The target, a DUF6626 family protein from Sphingomonadaceae: MIVDDIYTFFRAVGATSSHAQFSVQHMGHSRRYYDYLRCSRAQPNVRAVLRLALTLLDMALDSDLTPDQNRRASGLGKRAFAYVIRRCRPNHPSKR

The starting binder, a nanobody (VHH): EVQLVESGGGLVQAGGSLRLSCVASGITDGLPLIAWYRQPPGNERDWVATIVRIFEIYADSVKGRFTVSRDNAKNTLYLQMNSLEPEDTATYYCWDWSRAIWGQGTLVTVSS

This is the structural model for those sequences.
């Protein structure tokens, strides 16, 4: 699951220290949200994944990270954004 | 209130080029997440290209032929379309992810 890969990366670079912090600070949900996703196999909320994608793309440009960390952040950020594009198909008010 | 206005569409010969513009008005916090979509006649709207931060992301069908760019000073998103093919015929829309709004669209017709 893309969110697990993002969490592992955030731990590695020191962007989060716990599931609760990750849920609240980076996903904008309740303290138990990440635990809920892991246990339930629920699809993550599109807004939460978009928030993660934007944070990751900012990390891809962060000069305080190593080039390898920048590259990993870019890859994860693009994967997260692709999830958003697939899940959030905008309405077609003039479908015909 | 925020409005998106596309322009630059028209009739062009196959192999030709067009540059589309999407001007955002009423913006106070920039164009953080804006994209190009297109709707071919009789079909659904399909994603074309997005710019996020400095990253340009393209659908496979347009990669290498289209270039998305942004002028933050003018609150304008551009789509440079080169090597146009008849299957590129569509109404082109810009979409703001943050506000969930569409522009009115600009028609591109590519004749063979």
């Amino acid at each position: 699951m893309i969110v697990d890969d993002i969490y592992t990366f955030f731990r590695a670079v020191g962007a989060t220290s716990s599931h609760a912090q990750f849920s609240v600070q980076h996903m904008g949900h309740s303290r138990r949200y990440y635990d809920y996703l892991r246990c339930s196999r629920a699809q993550p909320n599109v807004r939460a994944v978009l928030r993660l994608a934007l944070t990751l793309l900012d990390m891809a440009l962060d000069s305080d990270l190593t080039p390898d960390q920048n590259r990993r952040a870019s890859g994860l950020g693009k994967r997260a954004f692709a999830y958003v594009i697939r899940r959030c198909r905008p309405n077609h008010p003039s479908k015909r | 209130e925020v409005q998106l206005v596309e322009s630059g569409g028209g009739l062009v010969q196959a192999g030709g080029s067009l540059r589309l513009s999407c001007v955002a008005s009423g913006i106070t916090d920039g164009l953080p997440l804006i994209a190009w979509y297109r709707q071919p006649p009789g079909n659904e709207r399909d994603w074309v290209a997005t710019i996020v931060r400095i990253f340009e992301i393209y659908a496979d069908s347009v990669k290498g032929r289209f270039t998305v760019s942004r002028d933050n000073a003018k609150n304008t998103l551009y789509l440079q379309m080169n090597s146009l093919e008849p299957e590129d015929t569509a109404t082109y829309y810009c979409w703001d992810w943050s506000r969930a709004i569409w522009g009115q669209g600009t028609l591109v017709t590519v004749s063979s």

The site was a largely hydrophobic helical surface of the target, including Leu57, Ala60, Leu61, Phe81 and Ile85, followed by a loop from Cys88 to His92. The nanobody's CDR1 and CDR2 lay against the helices, while CDR3 and several framework residues reached the loop. Residues are numbered sequentially along each chain, with no antibody numbering scheme. All structures and binding outcomes here were computed, not measured.

## Design 1: position 55

With binder Phe55 changed to Ser, affinity was predicted to decrease relative to the starting design, our first reference. In CDR2, Phe55 had rested on target Leu57, Ala60 and Leu61, and the variant had no reliable pose. A small polar side chain probably could not cover that hydrophobic patch.

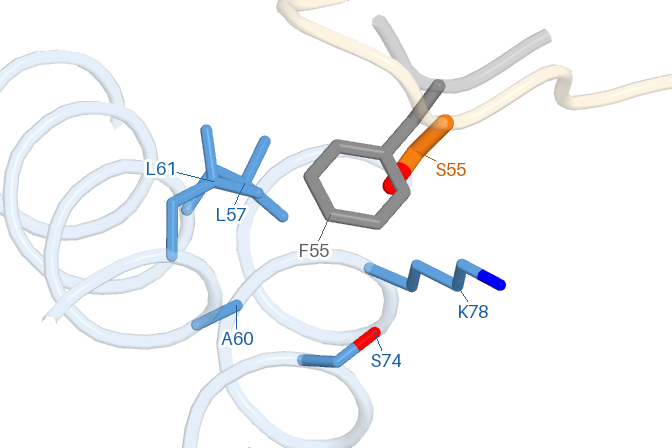
Phe55 to Ser near target Leu57, Ala60 and Leu61, with the old side chain gray, the new one orange and target residues blue. Throughout, dashed lines are the polar contacts of just the one model drawn; some don't hold up in repeat predictions, and the text doesn't count them.

## Design 2: positions 50, 54 and 55

The variant with Thr50 to Ala, Ile54 to Thr and Phe55 to Tyr seemed, in the model, to bind far less strongly than the reference. Binder Thr50 had touched target Phe81, and Ile54 and Phe55 had shared target Leu61. No dependable pose remained, perhaps because each edit removed carbon or added polarity at a hydrophobic contact.

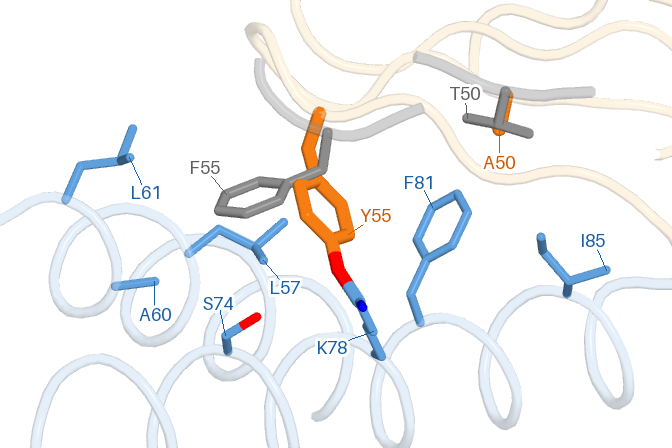
Phe55 to Tyr and Thr50 to Ala, with target Leu57, Leu61 and Phe81.

## Design 3: positions 50 and 55

When Thr50 to Ser and Phe55 to Ser were made, the binder was expected to bind worse. Its placement became uncertain, as it had with Ser55 alone. That edit could account for the result, so we learned little about trimming a methyl group beside target Phe81.

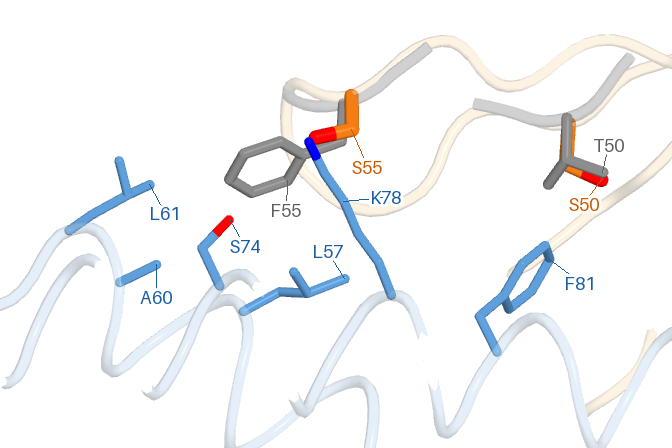
Phe55 to Ser and Thr50 to Ser, with target Leu57, Ala60 and Phe81.

## Design 4: positions 33, 53 and 55

With Leu33 to Phe, Arg53 to Gly and Phe55 to Trp, predicted binding improved, and this became the reference. The pose shifted. Binder Trp55 kept target Leu57 and Ala60, left Leu61, and reached Leu56, Ser74, Gly77, Lys78 and Phe81, with a hydrogen bond to Ser74. Tryptophan offers both a broad hydrophobic face and an NH donor, which plausibly suited this pocket.

Binder Gly53 only grazed target Leu57, giving up the arginine's salt bridge to target Asp58. In CDR1, Leu33 had touched target Leu50, Leu54 and Phe81, whereas Phe33 had no consistent partner. Binder Thr50 moved from target Phe81 to Ile85, and Trp97 from Ile85 to Pro90. Trp55 was a tempting explanation for the gain, but no variant separated the three edits.

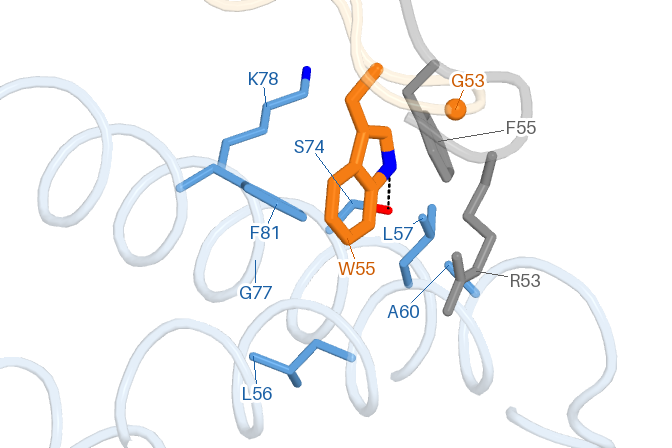
Phe55 to Trp and Arg53 to Gly, with target Leu57, Ser74, Lys78 and Phe81.

## Design 5: positions 55, 56 and 97

Per the model, Trp55 to Phe, Glu56 to Gln and Trp97 to Val probably lowered affinity sharply. No clear pose emerged. Phe55 lacked a donor for target Ser74, and Val97 offered less surface to target Cys88 and Pro90, so both ends of the interface may have weakened. Binder Glu56 had only brushed target Lys78.

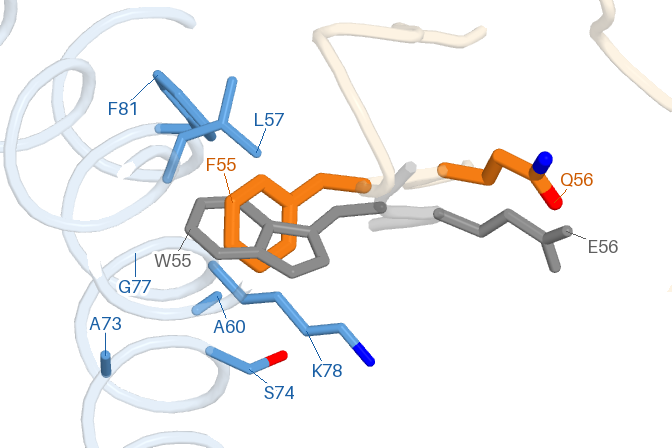
Trp55 to Phe and Glu56 to Gln, with target Ser74, Lys78 and Phe81.

## Design 6: positions 54, 55 and 95

Ile54 to Phe, Trp55 to Tyr and Trp95 to Val likely made a much looser binder, by prediction. The complex could not be placed with confidence. Binder Ile54 had met target Leu61, and Trp95 had met target Pro90. Aromatic rings pack well against proline, so losing one may have compounded the reshaping of CDR2.

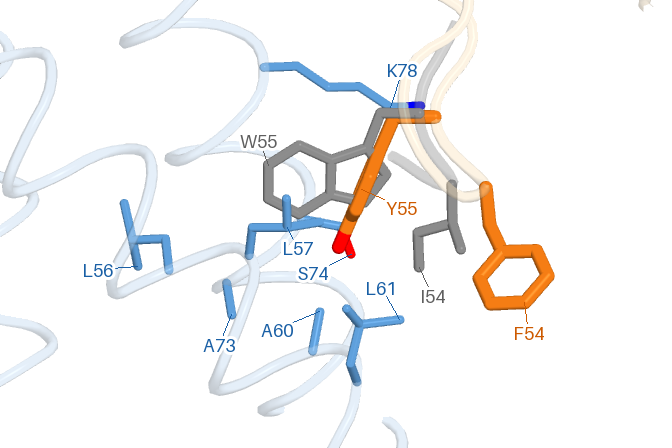
Trp55 to Tyr and Ile54 to Phe, laid onto the reference pose near target Leu57, Leu61 and Ser74.

## Design 7: positions 50, 57 and 95

With Thr50 to Arg, Ile57 to Gln and Trp95 to Tyr, affinity was predicted to fall steeply. The original binder residues had touched, in order, target Ile85, Lys78 with Phe81, and Pro90. The pose became unreliable, possibly because charged and polar groups now faced hydrophobic helix surface.

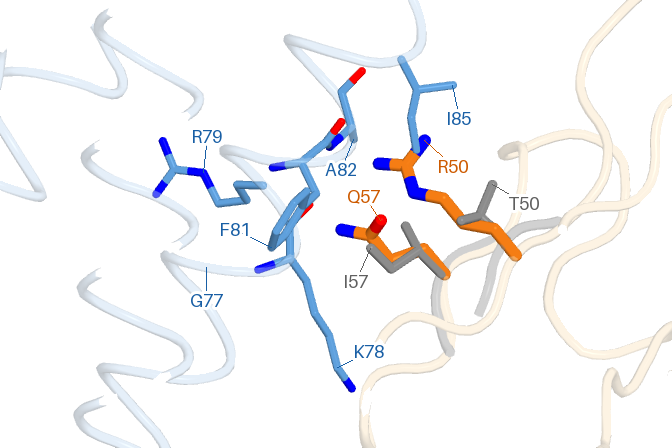
Thr50 to Arg and Ile57 to Gln, laid onto the reference pose near target Lys78, Phe81 and Ile85.

## Design 8: positions 50 and 57

The Thr50 to Trp and Ile57 to Leu variant appeared in the model to bind much less strongly. It found no settled pose, although both new residues were hydrophobic. Tryptophan may have been too bulky against target Ile85, or leucine's different branching may have fitted target Lys78 and Phe81 poorly.

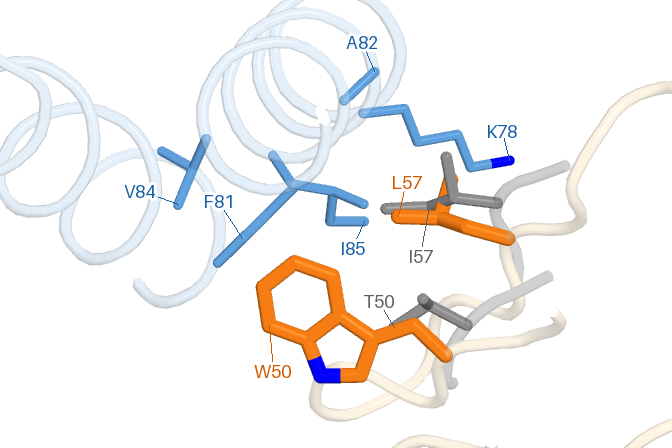
Ile57 to Leu and Thr50 to Trp, with target Lys78, Phe81 and Ile85.

## Design 9: position 34

Once Ile34 to Val was made, the binder was expected to bind better, and the edit joined the reference. Neither side chain at this CDR1 position touched the target consistently. A salt bridge appeared between binder Asp60 and target Arg86. The smaller residue may have adjusted the nanobody's own packing, but its contacts did not explain the gain.

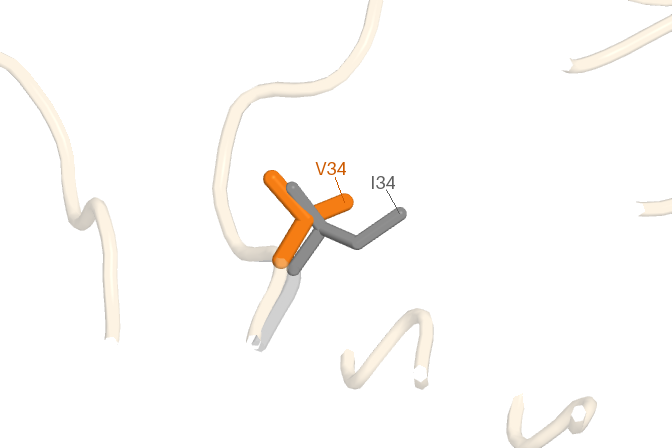
Ile34 to Val, with no target residue close enough to draw.

## Design 10: positions 52 and 55

With Val52 to Thr and Trp55 to Tyr, predicted binding suffered badly. No trustworthy pose was found. Threonine has valine's shape but brought a hydroxyl to the contact with target Phe81. Tyrosine can donate a hydrogen bond, but from a different position than tryptophan, so it may have missed target Ser74.

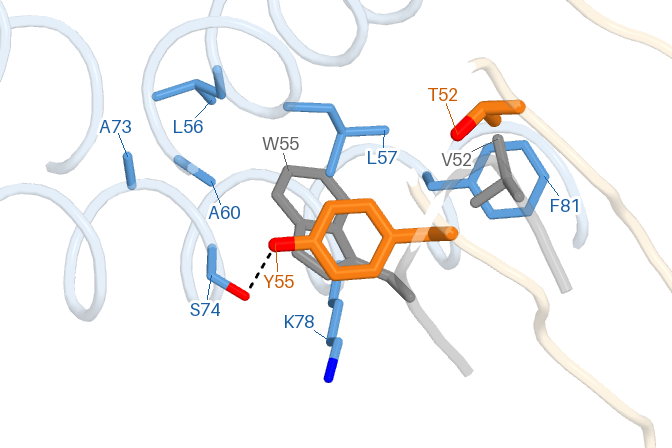
Trp55 to Tyr and Val52 to Thr, with target Leu57, Ser74 and Phe81.

## Design 11: position 28

Per the model, Thr28 to Lys probably left affinity about the same, and the reference stayed. Neither residue at this CDR1 position had a lasting target contact. The bridge from binder Asp60 to target Arg86 disappeared, as did a hydrogen bond from binder Arg45 to target His92, suggesting that neither was essential.

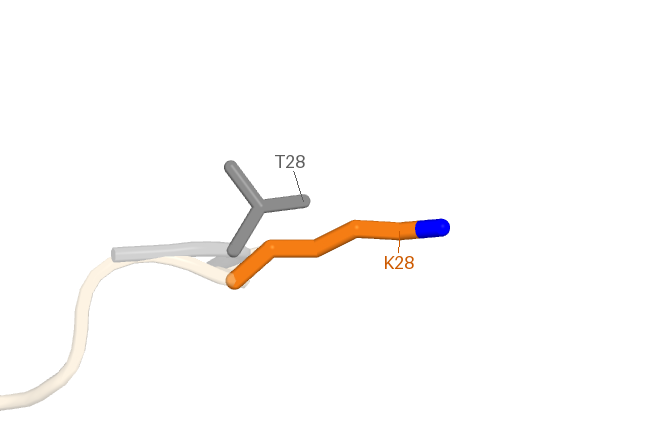
Thr28 to Lys, with no target residue near enough to show.

## Design 12: positions 50 and 57

Thr50 to Val and Ile57 to Tyr were predicted to loosen binding greatly. The pose was left in doubt. Valine preserved threonine's shape beside target Ile85, so the larger tyrosine crowding target Lys78 and Phe81 was a reasonable suspect, though the lost hydroxyl could also have mattered.

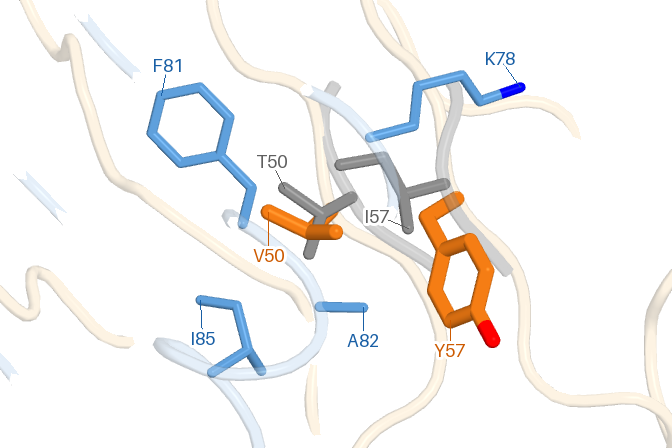
Ile57 to Tyr and Thr50 to Val, with target Lys78, Phe81 and Ile85.

## Design 13: positions 52, 55 and 57

With Val52 to Arg, Trp55 to Glu and Ile57 to Trp, computed affinity decreased greatly. All three original binder residues had touched target Phe81. Surrounding that ring with two charges and a bulkier neighbor plausibly explained why no convincing pose survived.

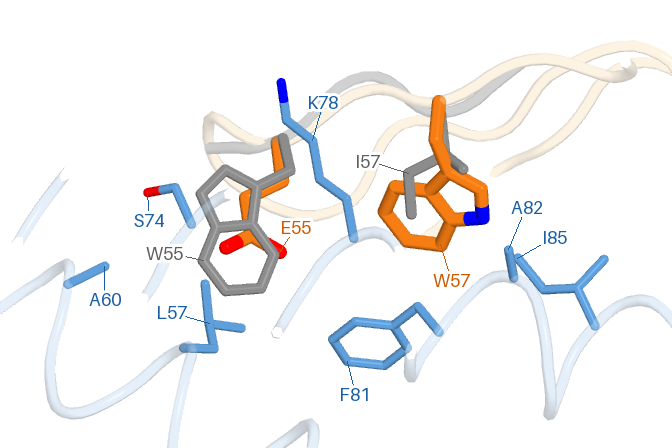
Trp55 to Glu and Ile57 to Trp, laid onto the reference pose near target Ser74, Lys78 and Phe81.

## Design 14: positions 54 and 57

The Ile54 to Val and Ile57 to Val variant seemed, in the model, to bind far less strongly. Here the contacts could still be read. Binder Val54 kept target Leu61, while Val57 kept target Lys78 but exchanged Phe81 for Ala82, which binder Trp47 also reached. Each edit removed just one carbon, and the lost contact with Phe81 was the most visible candidate for the cost.

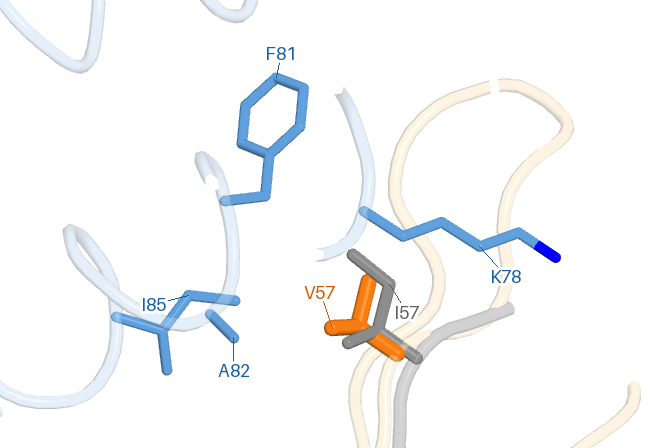
Ile57 to Val, with target Lys78, Phe81 and Ala82.

## Design 15: positions 57 and 97

When Ile57 to Trp and Trp97 to Ile were made, the binder was expected to bind much worse. It had no well-defined pose. The exchange may have overfilled the space by target Lys78 and Phe81 while removing a broad ring from target Cys88 and Pro90.

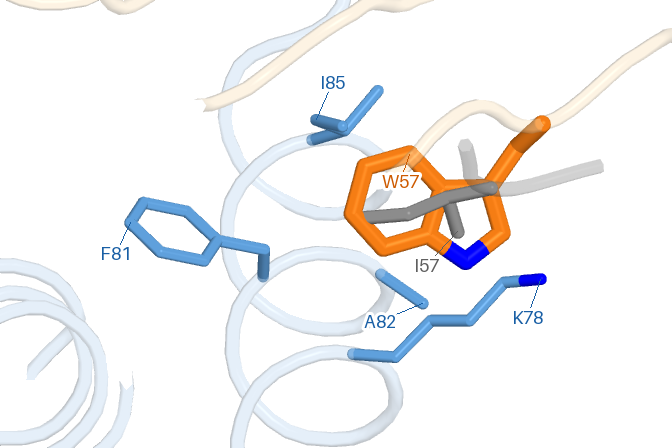
Ile57 to Trp, with target Lys78, Phe81 and Ile85.

## Design 16: positions 52 and 57

With Val52 to Gln and Ile57 to Pro, predicted binding suffered heavily. Both binder positions had touched target Phe81, and the variant could not be docked reliably. Glutamine added polarity there, while proline, which lacks a backbone NH, may have distorted this stretch of CDR2.

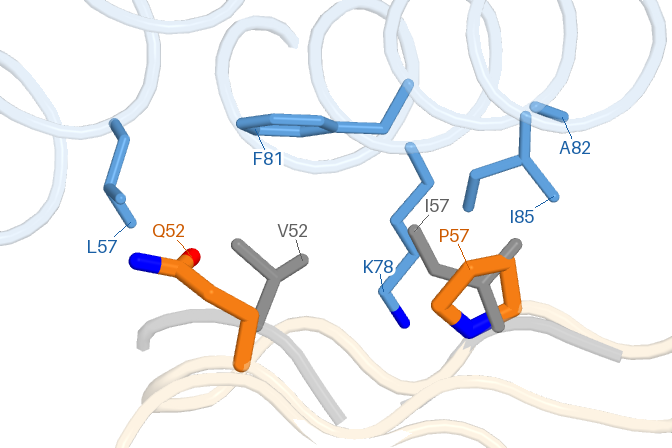
Val52 to Gln and Ile57 to Pro, laid onto the reference pose near target Leu57, Lys78 and Phe81.

## Design 17: positions 50 and 54

Per the model, Thr50 to Glu and Ile54 to Val probably lowered affinity a great deal. The pose was uncertain. Since binder Val54 had still reached target Leu61 in design 14, suspicion fell on placing a carboxylate against target Ile85.

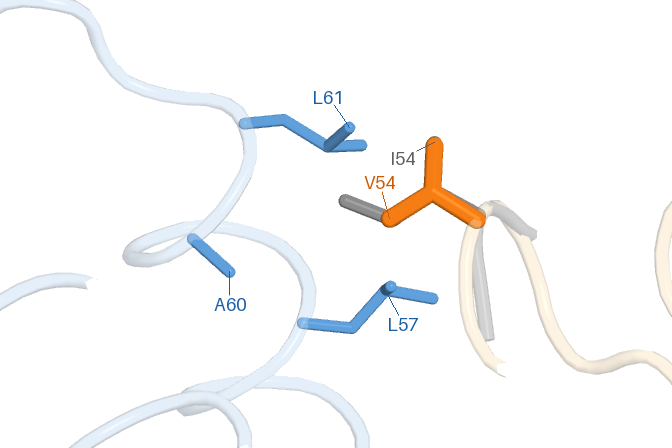
Ile54 to Val, with target Leu57, Ala60 and Leu61.

## Design 18: positions 28 and 54

Thr28 to Lys and Ile54 to Pro were predicted to make a tighter binder, and both entered the reference. Binder Lys28 again stayed clear of the target, while Pro54 kept target Leu61 and added Leu57. Because Lys28 alone had been neutral, proline was the likely source of the gain. Its nonpolar ring met both leucines and may also have stiffened the loop beside binder Trp55.

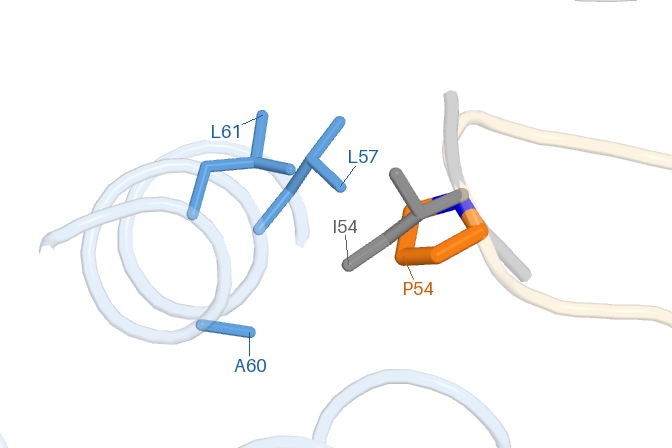
Ile54 to Pro, with target Leu57, Ala60 and Leu61.

## Design 19: positions 50, 55 and 97

With Thr50 to Val, Trp55 to Asp and Trp97 to Glu, affinity was predicted to drop sharply. No credible pose remained. Acids had replaced the rings in the pocket by target Phe81 and against target Cys88 and Pro90, probably outweighing the milder change beside target Ile85.

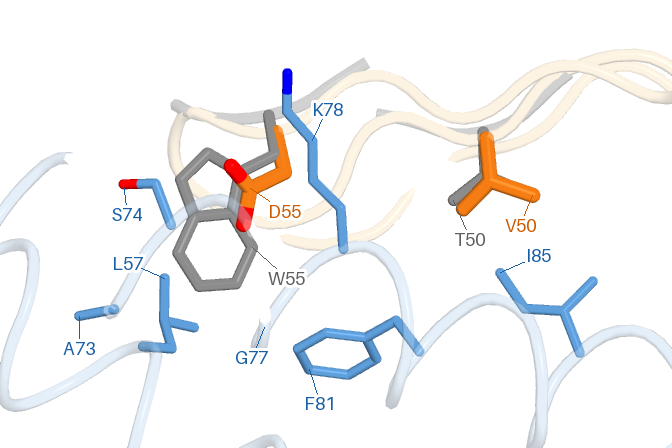
Trp55 to Asp and Thr50 to Val, laid onto the reference pose near target Ser74, Phe81 and Ile85.

## What the target wanted

Design 18 was the best overall, with a confidently modelled interface and far better predicted binding than the start. It carried Thr28 to Lys, Leu33 to Phe, Ile34 to Val, Arg53 to Gly, Ile54 to Pro and Phe55 to Trp.

Its sequence: EVQLVESGGGLVQAGGSLRLSCVASGIKDGLPFVAWYRQPPGNERDWVATIVGPWEIYADSVKGRFTVSRDNAKNTLYLQMNSLEPEDTATYYCWDWSRAIWGQGTLVTVSS

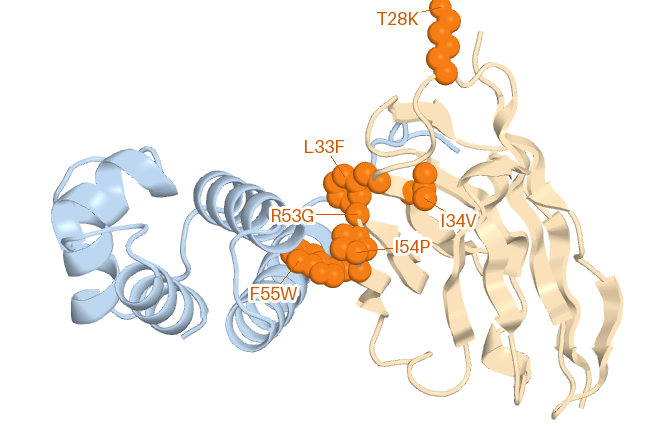
The whole complex, with the target pale blue, the binder pale orange and side chains that differ from the start as orange spheres.

On the helices, the predictions favored a close hydrophobic fit around target Phe81, which binder Phe33, Val52, Trp55 and Ile57 all touched in this design. They favored tryptophan at binder position 55, filling its pocket and hydrogen bonding to target Ser74, and proline at 54, against target Leu57 and Leu61. Compact Thr50 and framework Trp47 covered target Ile85. Away from the interface, valine was preferred to isoleucine at binder position 34.

At the loop, the favored designs kept an aromatic cluster of binder Tyr37, Trp95, Trp97 and Trp102 around target Pro90, and a salt bridge from binder Glu44 to target Arg89.

The predictions argued against charges at the hydrophobic contacts, smaller replacements for the tryptophans, extra bulk at binder position 50, and any tested substitute for binder Val52 or Ile57. Most of those edits came in groups, so the warnings were firmer for the combinations than for any single residue.